# Reading a Binding Site Through Substitutions: A Nanobody Against a Ubiquitin-Domain Protein

The landmark of this site is a tryptophan, the only one in the target, sitting on a helix beside a histidine. Near it lies a loop carrying two aspartates and an arginine, and next to that a greasy patch built from strand and loop residues. What should a binder place against such a mixed surface?

The target is ubiquitin domain-containing protein 7SL RNA2-like, from Cucurbita; the sequence shown may be one domain of it.

Target sequence: MTTPPPSTTTTTPTTTTAAVMVATSGSSKNKLKVIVQPKFGNSKIPMEVSPTDNVGKLKKELQKLQQRLHFHLPPEGFFFIYDRDVMDEDRSFRWHGVAHSDSIEIFNGSVSGES

The binder is a nanobody, a single antibody domain that makes contact mostly through three loops, CDR1, CDR2 and CDR3.

Starting binder sequence: QVQLVESGGGLVRTGGSLRLSCAASGSVFSENSVKWYRQAPGLQREWIATIFISGGGIYASSVEGRFTGSRENEETVYLYLNNLEPEDTAVYYCEVRIKGEGVRYWGQGTQVTVSS

A model of the two together, with the target as the first chain:
Amino acid sequence: MTTPPPSTTTTTPTTTTAAVMVATSGSSKNKLKVIVQPKFGNSKIPMEVSPTDNVGKLKKELQKLQQRLHFHLPPEGFFFIYDRDVMDEDRSFRWHGVAHSDSIEIFNGSVSGES
Amino acid sequence: QVQLVESGGGLVRTGGSLRLSCAASGSVFSENSVKWYRQAPGLQREWIATIFISGGGIYASSVEGRFTGSRENEETVYLYLNNLEPEDTAVYYCEVRIKGEGVRYWGQGTQVTVSS
Repeated sequence: MTTPPPSTTTTTPTTTTAAVMVATSGSSKNKLKVIVQPKFGNSKIPMEVSPTDNVGKLKKELQKLQQRLHFHLPPEGFFFIYDRDVMDEDRSFRWHGVAHSDSIEIFNGSVSGES
Repeated sequence: QVQLVESGGGLVRTGGSLRLSCAASGSVFSENSVKWYRQAPGLQREWIATIFISGGGIYASSVEGRFTGSRENEETVYLYLNNLEPEDTAVYYCEVRIKGEGVRYWGQGTQVTVSS
């Protein structure tokens, strides 16, 4: 193939695809790939999480990533939506039923109305 | 084993309001979010709202600002439909997934018809 990498679906495939597509590529089978999406915008951020970790750890990791990459998370706070429902940050991804390659949305603000 | 019953639908003019109810056969809503869906004739069932345990919620863009959910108690939730338009005509359903079961329970639905 002498053209540019075949497409966004099969890139320079021998290297990048092997590193990303292989479930055991440096990650154990106990890692999940999730796609984090802000509610507004088109950004999609692939992240790896442990299914047994609390969802709150993802919040901390995103805050670290914001500092390194100079992108912005909502300064007033944010929460996660999975499967059209709010995630409990004190529960694991497995407890929520998160599967490989599932999307997790970021919504601005706080879960309203409750103490 | 859980039974859900929607009610409060009816015929209303454009610009009107309705309050839908979702009643459960037990104290289901104390530990579970409630989702609302609707299905217009010939279309697929459409998610329109999720009412969290905390009382907050998220809404589909087509209804945001016009529809508001609230919790009455552990067995009853409401969906307030305001500024209704003919395209809101549909059968409205509530749905709950019981924590730990993985099964979704649906009501039989309540018809909302908005006339111009």

Residues are numbered sequentially along each chain. Structures and outcomes alike are computed, not measured: each variant is modelled and then judged at its predicted interface.

In the starting model, the binder's Lys99 lies against the target's Trp95. Binder residues Arg97 and Arg104 both form salt bridges with target Asp83, Ser33 hydrogen-bonds to target Asp85, and Phe52 and Ile58 cover the greasy patch around target Ile81. Each trial changes the reference, meaning the best design so far.

## Trial 1: asparagine in place of Arg97

Is asparagine in place of Arg97, in CDR3, something I'd regret ordering, binding-wise?

Result: No, it is predicted to improve binding, by a plain margin. Arg97 forms a salt bridge with target Asp83, whereas Asn97 only grazes that residue, and the binder's pose shifts. Losing a salt bridge would not normally help. One possible inference is that the charge is dispensable here because the binder's Arg104 also pairs with Asp83. Asn97 is carried forward into the new reference.

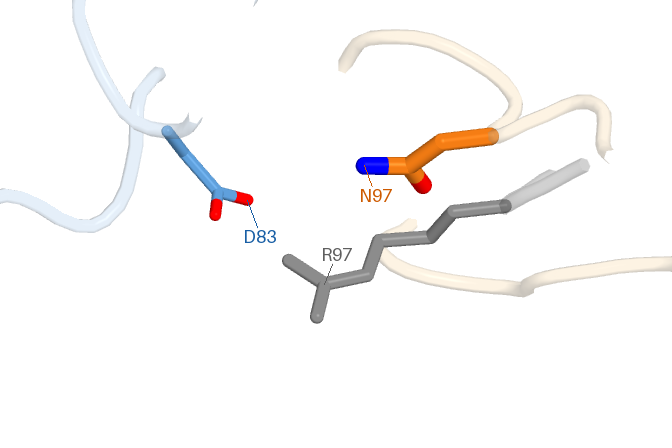
Asparagine (orange) in place of binder Arg97 (gray), with target Asp83 in blue. These views use one predicted model apiece and draw its polar contacts as dashes; the text counts only contacts that most of the models share.

## Trial 2: glutamate in place of Lys99

Which direction does binding move with glutamate in place of Lys99, also in CDR3?

Result: Downward, and by a large margin, in the prediction. Lys99 packs against target Trp95; with Glu99, the modelling finds no placement it can trust. The likely problem is charge: glutamate brings a negative group to a surface that already displays Asp83 and Asp85. The reference keeps Lys99.

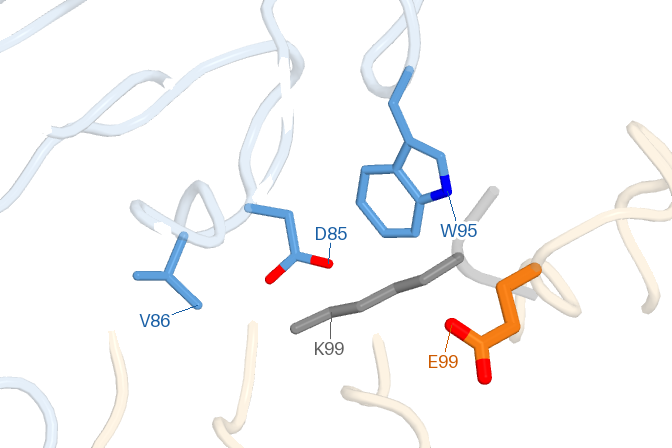
Glutamate in place of binder Lys99, laid onto the earlier design's pose, with target Asp85, Val86 and Trp95.

## Trial 3: isoleucine, lysine and arginine in place of Lys35, Gly56 and Lys99

Is the variant with isoleucine in place of Lys35 (CDR1), lysine in place of Gly56 (CDR2) and arginine in place of Lys99 worse at binding than the reference?

Result: Yes, it is predicted to be plainly worse. Lys35 hydrogen-bonds to the backbone of target Asp83 and packs on Arg84, while Ile35 merely grazes Asp85. Lys56 now packs on target Val111, and Arg99 still covers Trp95. The pose shifts, costing the binder's Ser33 and Thr50 their hydrogen bonds and Trp47 its packing on Arg84, though Phe52 gains contact with Met87 and Asp88. Isoleucine cannot replace lysine's hydrogen bond, which may contribute, but the three substitutions cannot be separated. The reference stands.

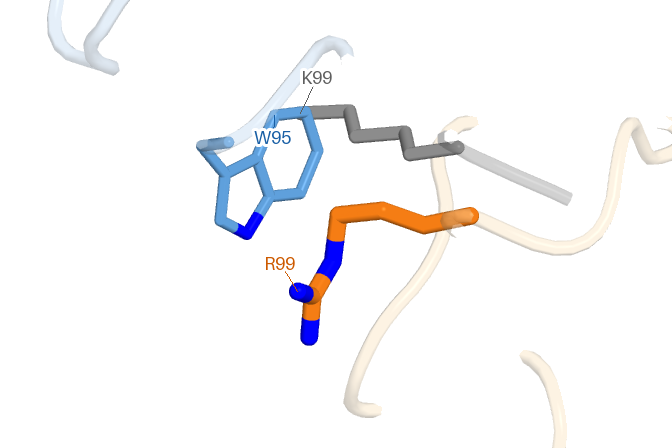
Arginine in place of binder Lys99, with the old binder laid onto the new pose and target Trp95 drawn.

## Trial 4: glutamine in place of Ser33

Is glutamine in place of Ser33, in CDR1, likely to strengthen binding?

Result: No, it probably weakens it, with a large predicted drop. Ser33 hydrogen-bonds to target Asp85, but the Gln33 variant yields no dependable pose. Glutamine is polar too and could in principle hydrogen-bond, so its greater size is the likelier difficulty. Ser33 stays.

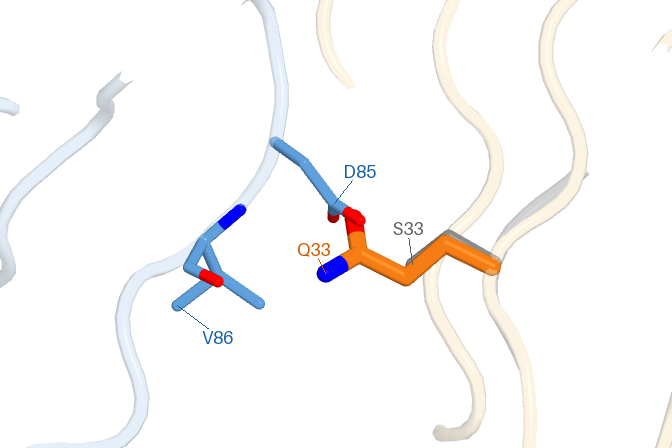
Glutamine in place of binder Ser33, laid onto the earlier design's pose, with target Asp85 and Val86.

## Trial 5: phenylalanine, leucine and phenylalanine in place of Ser54, Gly57 and Tyr59

Does putting phenylalanine in place of Ser54, leucine in place of Gly57 and phenylalanine in place of Tyr59, all in CDR2, strengthen how the binder holds onto the target?

Result: No, binding is expected to become far weaker. Of the three original residues, only Ser54 has steady contacts: its side chain hydrogen-bonds to the backbone of target Val111, and it packs on Val111 and Ser112. The variant cannot be placed reliably. Phenylalanine is bulkier than serine and has no hydrogen-bonding group, a plausible cause, although the other two changes may share the blame. None is kept.

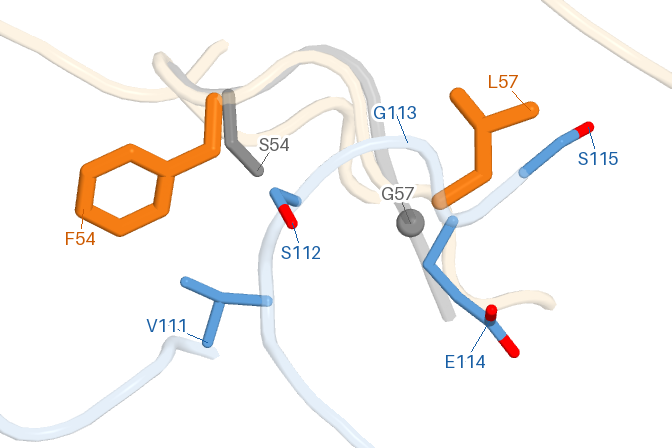
Phenylalanine in place of binder Ser54 and leucine in place of Gly57, laid onto the earlier design's pose, with target Val111 through Ser115.

## Trial 6: leucine, leucine and histidine in place of Phe29, Ile58 and Asn97

Are leucine in place of Phe29 (CDR1), leucine in place of Ile58 (CDR2) and histidine in place of Asn97 (CDR3) something I'd regret ordering together, binding-wise?

Result: No, the set is predicted to improve binding by a large margin. Leu58 packs on the same target residues as Ile58 did: Ile81, Arg84 and Phe107. His97 brushes Asp83, as Asn97 did, and now His96 as well. Position 29 has no steady target contact before or after. Elsewhere, the binder's Lys99 gains packing on target His96, while Phe52 loses Phe79. These modest changes do not explain so large a gain, and no single substitution can claim it. All three are carried forward: the reference now has Leu29, Leu58 and His97.

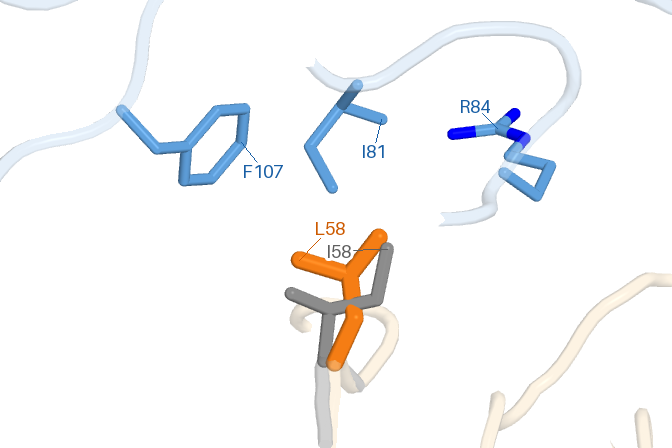
Leucine in place of binder Ile58, with the old binder laid onto the new pose and target Ile81, Arg84 and Phe107 drawn.

## Trial 7: aspartate, asparagine and aspartate in place of Thr50, Arg104 and Tyr105

Which direction does binding move with aspartate in place of Thr50 (CDR2), asparagine in place of Arg104 and aspartate in place of Tyr105 (both CDR3)?

Result: Sharply downward, according to the prediction. In the reference, the side chain of Thr50 hydrogen-bonds to the backbone of target Arg84, and Arg104 forms a salt bridge with Asp83; Tyr105 has no steady contact. The new combination gives no settled pose. It removes a positive charge and adds two negative ones near an acidic loop, which probably hurts, though the shares cannot be divided. The reference is unchanged.

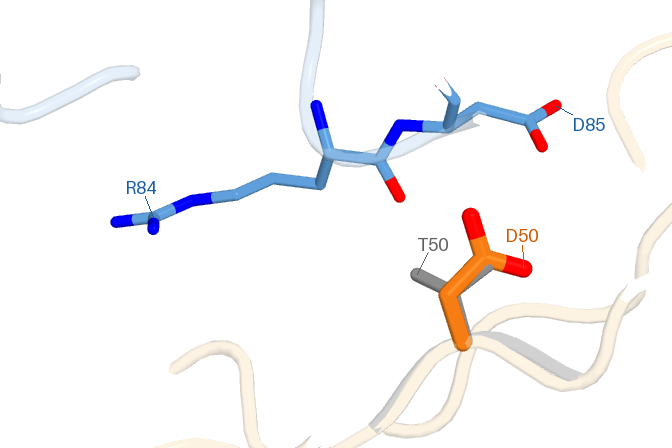
Aspartate in place of binder Thr50, laid onto the earlier design's pose, with target Arg84 and Asp85.

## Trial 8: tyrosine in place of Ser33

Is the variant with tyrosine in place of Ser33 worse at binding than the reference?

Result: Yes, far worse by prediction. The hydrogen bond from Ser33 to target Asp85 is again at stake, and the model with Tyr33 offers no pose to rely on. Tyrosine, like serine, carries a hydroxyl, so a lack of polarity is an unlikely culprit; its bulk is the simpler inference. Ser33 remains.

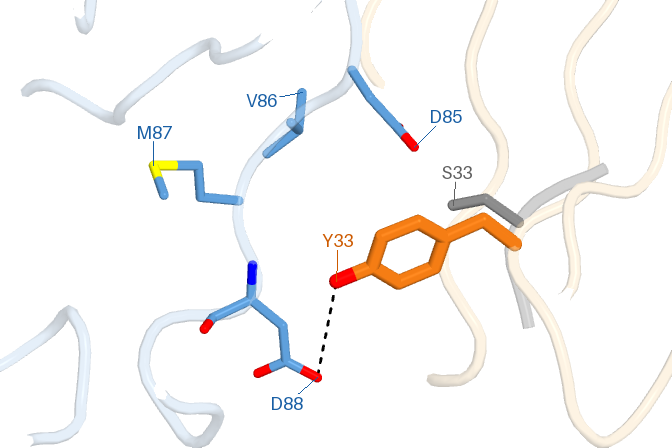
Tyrosine in place of binder Ser33, with target Asp85, Val86, Met87 and Asp88.

## Trial 9: arginine, arginine and glutamine in place of Lys35, Phe52 and Lys99

Are arginine in place of Lys35 (CDR1), arginine in place of Phe52 (CDR2) and glutamine in place of Lys99 (CDR3) likely to strengthen binding?

Result: No, together they probably weaken it a great deal. Three busy residues change at once. Lys35 has both a salt bridge with target Asp83 and a hydrogen bond to its backbone; Phe52 packs on Ile81, Asp85, Val86 and Val111; Lys99 pairs with Asp85 and packs on Trp95 and His96. No trustworthy pose emerges to show what replaces these contacts. A charged arginine suits the greasy patch under Phe52 poorly, which is one likely factor among three. The reference holds.

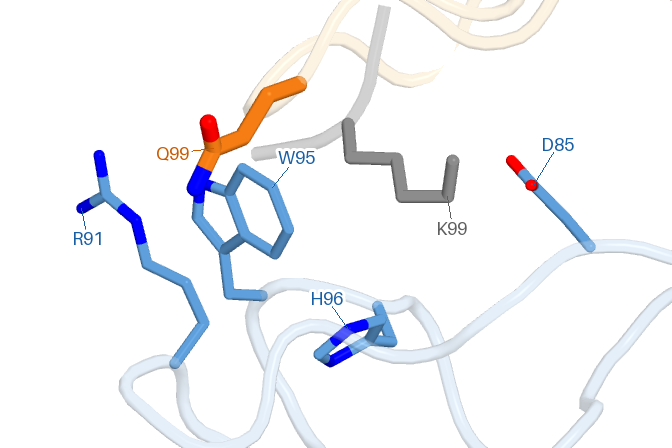
Glutamine in place of binder Lys99, laid onto the earlier design's pose, with target Asp85, Arg91, Trp95 and His96.

## Trial 10: serine, valine and arginine in place of Thr50, Leu58 and Gly100

Does the combination of serine in place of Thr50, valine in place of Leu58 (both CDR2) and arginine in place of Gly100 (CDR3) strengthen how the binder holds onto the target?

Result: No, binding is predicted to get much weaker. Ser50 keeps the hydrogen bond to the backbone of target Arg84 but loses Thr50's packing on Arg84 and Asp85. Val58 still covers Ile81 and Phe107 but no longer Arg84. At position 100, a backbone-to-backbone hydrogen bond with Trp95 disappears. The pose shifts, and Lys99 loses His96 while Phe52 regains Phe79. Serine and valine are smaller than the residues they replace, consistent with the thinner packing, but the weight of each change is unknown. None is adopted.

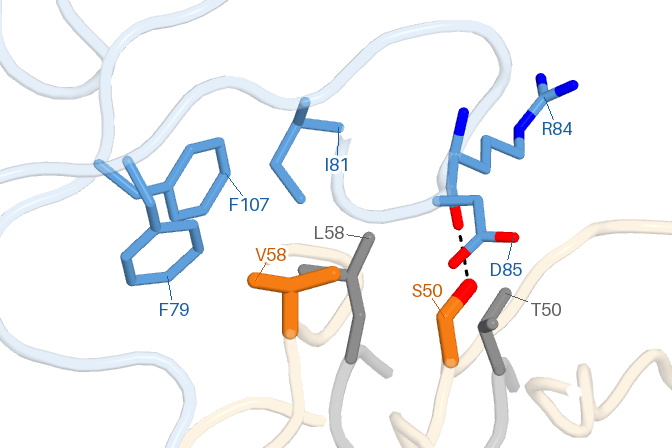
Valine in place of binder Leu58 and serine in place of Thr50, with target Phe79, Ile81, Arg84, Asp85 and Phe107.

## Trial 11: tryptophan in place of Arg104

Is tryptophan in place of Arg104, in CDR3, something I'd regret ordering, binding-wise?

Result: Probably; binding is predicted to get far worse. Arg104 forms a salt bridge with target Asp83, while Trp104 makes no steady contact with the target at all. Lys99 also loses its packing on His96. Tryptophan has no charge to offer the aspartate, the most direct inference from this lone substitution. Arg104 stays.

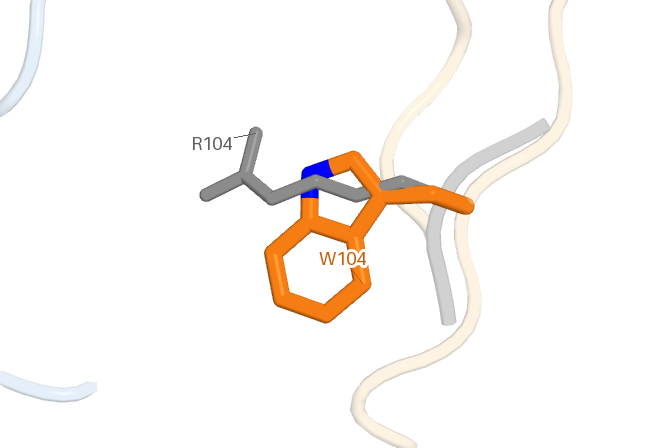
Tryptophan in place of binder Arg104, with the old binder laid onto the new pose and no target residue close enough to be drawn.

## Trial 12: glycine, tyrosine and histidine in place of Ser54, His97 and Arg104

Which direction does binding move with glycine in place of Ser54 (CDR2), tyrosine in place of His97 and histidine in place of Arg104 (both CDR3)?

Result: Downward by a wide margin, as modelled. Gly54 loses the hydrogen bond to the backbone of target Val111 and only grazes Gly113. Tyr97 still brushes His96 but no longer Asp83, and His104 has no steady contact where Arg104 had its salt bridge. The pose shifts too. Histidine is shorter than arginine and often uncharged, which may explain the lost pairing, but the full drop belongs to the set. The reference is kept.

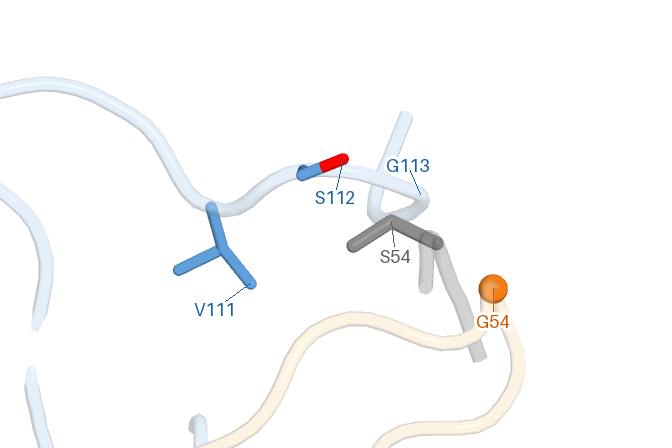
Glycine in place of binder Ser54, with target Val111, Ser112 and Gly113.

## Trial 13: leucine, asparagine and lysine in place of Ser33, Gly100 and Arg104

Is the variant with leucine in place of Ser33 (CDR1), asparagine in place of Gly100 and lysine in place of Arg104 (both CDR3) worse at binding than the reference?

Result: Yes, much worse in the prediction. The reference contacts at stake are Ser33's hydrogen bond to target Asp85, Gly100's backbone pairing with Trp95 and Arg104's salt bridge with Asp83. The variant's pose is too uncertain to say which survive. Lysine preserves the positive charge at 104, so the trouble may lie more with leucine, which is larger than serine and cannot hydrogen-bond through its side chain. That remains a guess. Nothing is carried forward.

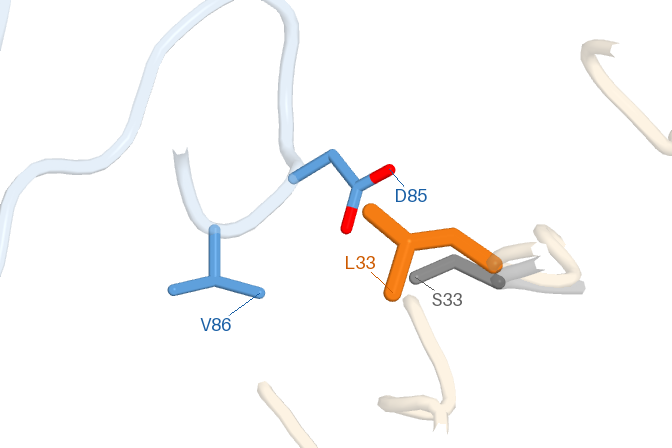
Leucine in place of binder Ser33, laid onto the earlier design's pose, with target Asp85 and Val86.

## Trial 14: lysine, leucine and phenylalanine in place of Leu58, Gly100 and Arg104

Are lysine in place of Leu58 (CDR2), leucine in place of Gly100 and phenylalanine in place of Arg104 (both CDR3) likely to strengthen binding?

Result: No, they probably weaken it severely. Leu58 packs on target Ile81, Arg84 and Phe107, Gly100 pairs with the backbone of Trp95, and Arg104 bridges to Asp83. The model gives no firm pose for the replacements. The polarity looks reversed: a charge enters the greasy patch, and a greasy ring replaces the charge facing Asp83. Which matters most is unresolved, and the reference stays put.

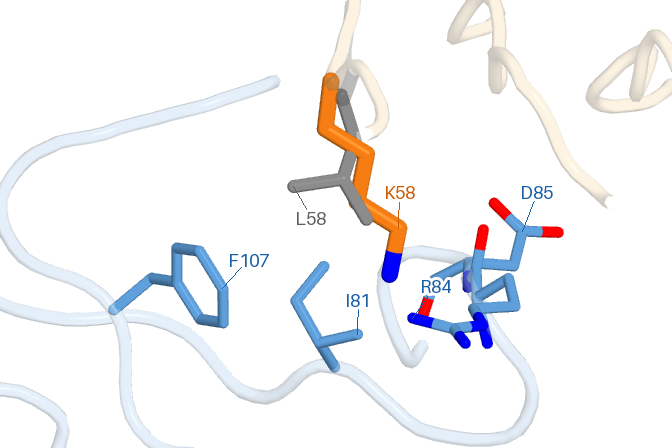
Lysine in place of binder Leu58, laid onto the earlier design's pose, with target Ile81, Arg84, Asp85 and Phe107.

## Trial 15: leucine in place of Lys99

Does leucine in place of Lys99 strengthen how the binder holds onto the target?

Result: No, binding is predicted to get plainly weaker. This comparison is unusually clean. Leu99 packs on target Trp95 and His96 just as Lys99 does, but the salt bridge with Asp85 is gone. The inference is that lysine does two jobs here, covering the aromatic residues and answering a negative charge, and leucine does only the first. Lys99 is retained.

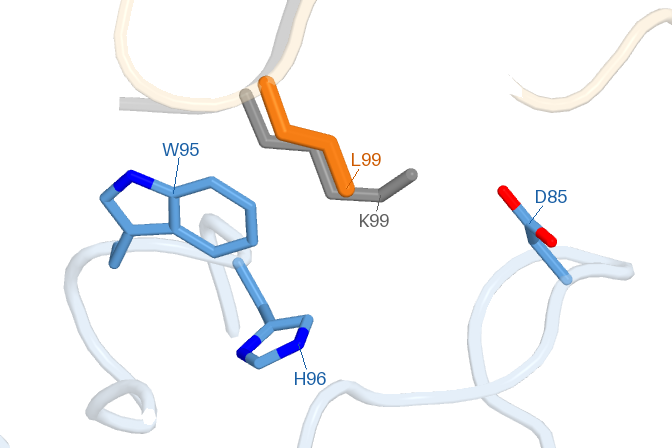
Leucine in place of binder Lys99, with target Asp85, Trp95 and His96.

## Trial 16: serine in place of Gly100

Is serine in place of Gly100, in CDR3, something I'd regret ordering, binding-wise?

Result: Probably; the prediction is plainly worse binding. Gly100 shares a backbone-to-backbone hydrogen bond with target Trp95, and Ser100 leaves only a faint touch there. Phe52 also loses its packing on Val111. Serine is small, yet it is still larger than glycine, so there may be little spare room at this spot. Gly100 stays.

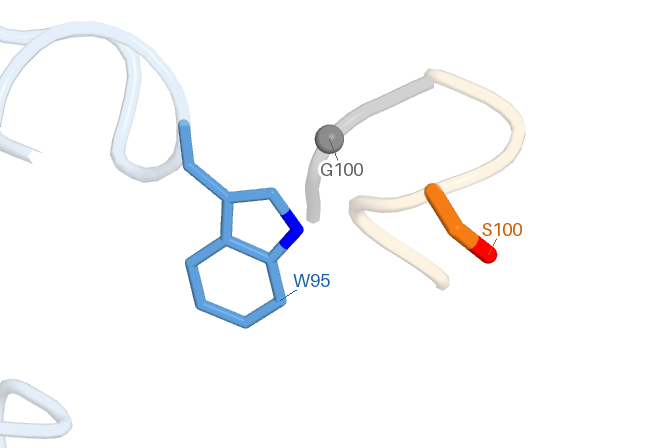
Serine in place of binder Gly100, with target Trp95.

## Trial 17: isoleucine, alanine and isoleucine in place of Leu58, Gly100 and Val103

Which direction does binding move with isoleucine in place of Leu58 (CDR2), alanine in place of Gly100 and isoleucine in place of Val103 (both CDR3)?

Result: Downward, by a plain predicted margin. Ile58 packs on the same three target residues as Leu58, and position 103 has no steady contact either way. Ala100, however, loses the backbone hydrogen bond with Trp95. The pose shifts, Lys99 gives up His96, and Phe52 picks up Phe79. Even alanine's small side chain may be too much at position 100, though the other two changes cannot be cleared. The reference survives.

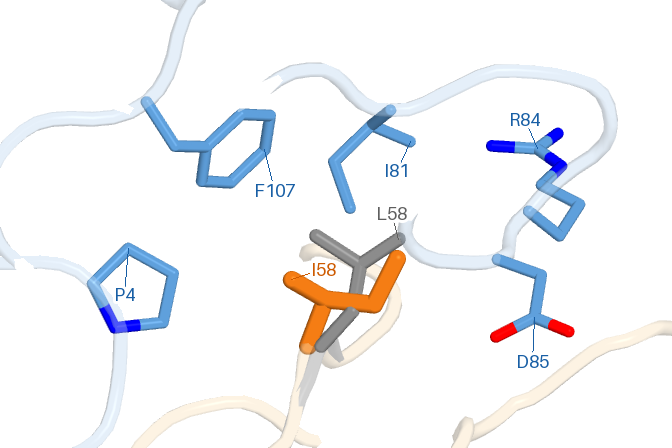
Isoleucine in place of binder Leu58, with the old binder laid onto the new pose and target Pro4, Ile81, Arg84, Asp85 and Phe107 drawn.

## The best design

The overall best is the variant from trial 6, predicted to bind far better than the starting design. It differs from the start at three positions: Leu29, Leu58 and His97.

Final binder sequence: QVQLVESGGGLVRTGGSLRLSCAASGSVLSENSVKWYRQAPGLQREWIATIFISGGGLYASSVEGRFTGSRENEETVYLYLNNLEPEDTAVYYCEVHIKGEGVRYWGQGTQVTVSS

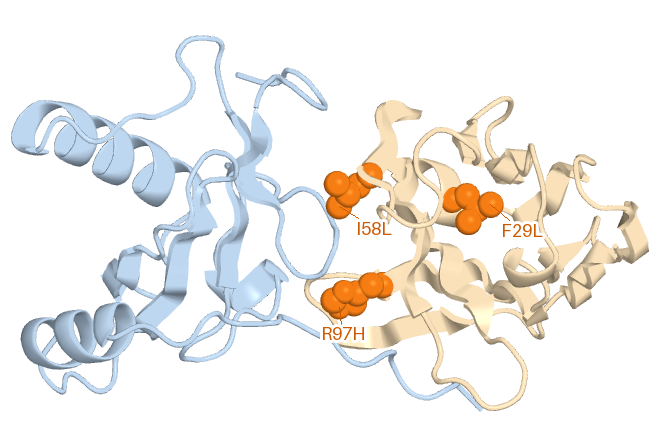
The whole final complex, with the target in pale blue, the binder in pale orange, and the side chains that differ from the start as orange spheres.

## What this target wants from a binder

The predictions favor positive charge facing the target's acidic loop. Arg104 answers Asp83, and its replacement by tryptophan alone is costly; every other change there comes in a losing group. Lys99 is best left as lysine, able to cover Trp95 and pair with Asp85: glutamate and leucine each fail alone, glutamate more severely. Lys35 also looks valuable, but it is only tested in groups. Charge is not welcome everywhere, since the design improves when Arg97 gives way to asparagine.

Two positions call for small residues. Ser33, beside Asp85, tolerates neither glutamine nor tyrosine in the predictions. Gly100, beside Trp95, is weakened even by serine.

The greasy patch around Ile81, Val111 and Phe107 suits Phe52 and a greasy side chain at 58, with leucine in the best design. Thr50 and Ser54 add hydrogen bonds to the target's backbone. Evidence at these four positions comes only from grouped substitutions, so it is suggestive rather than firm.

What to avoid, then, is negative charge near the acidic loop, bulk at 33 or 100, and, more tentatively, charge in the greasy patch.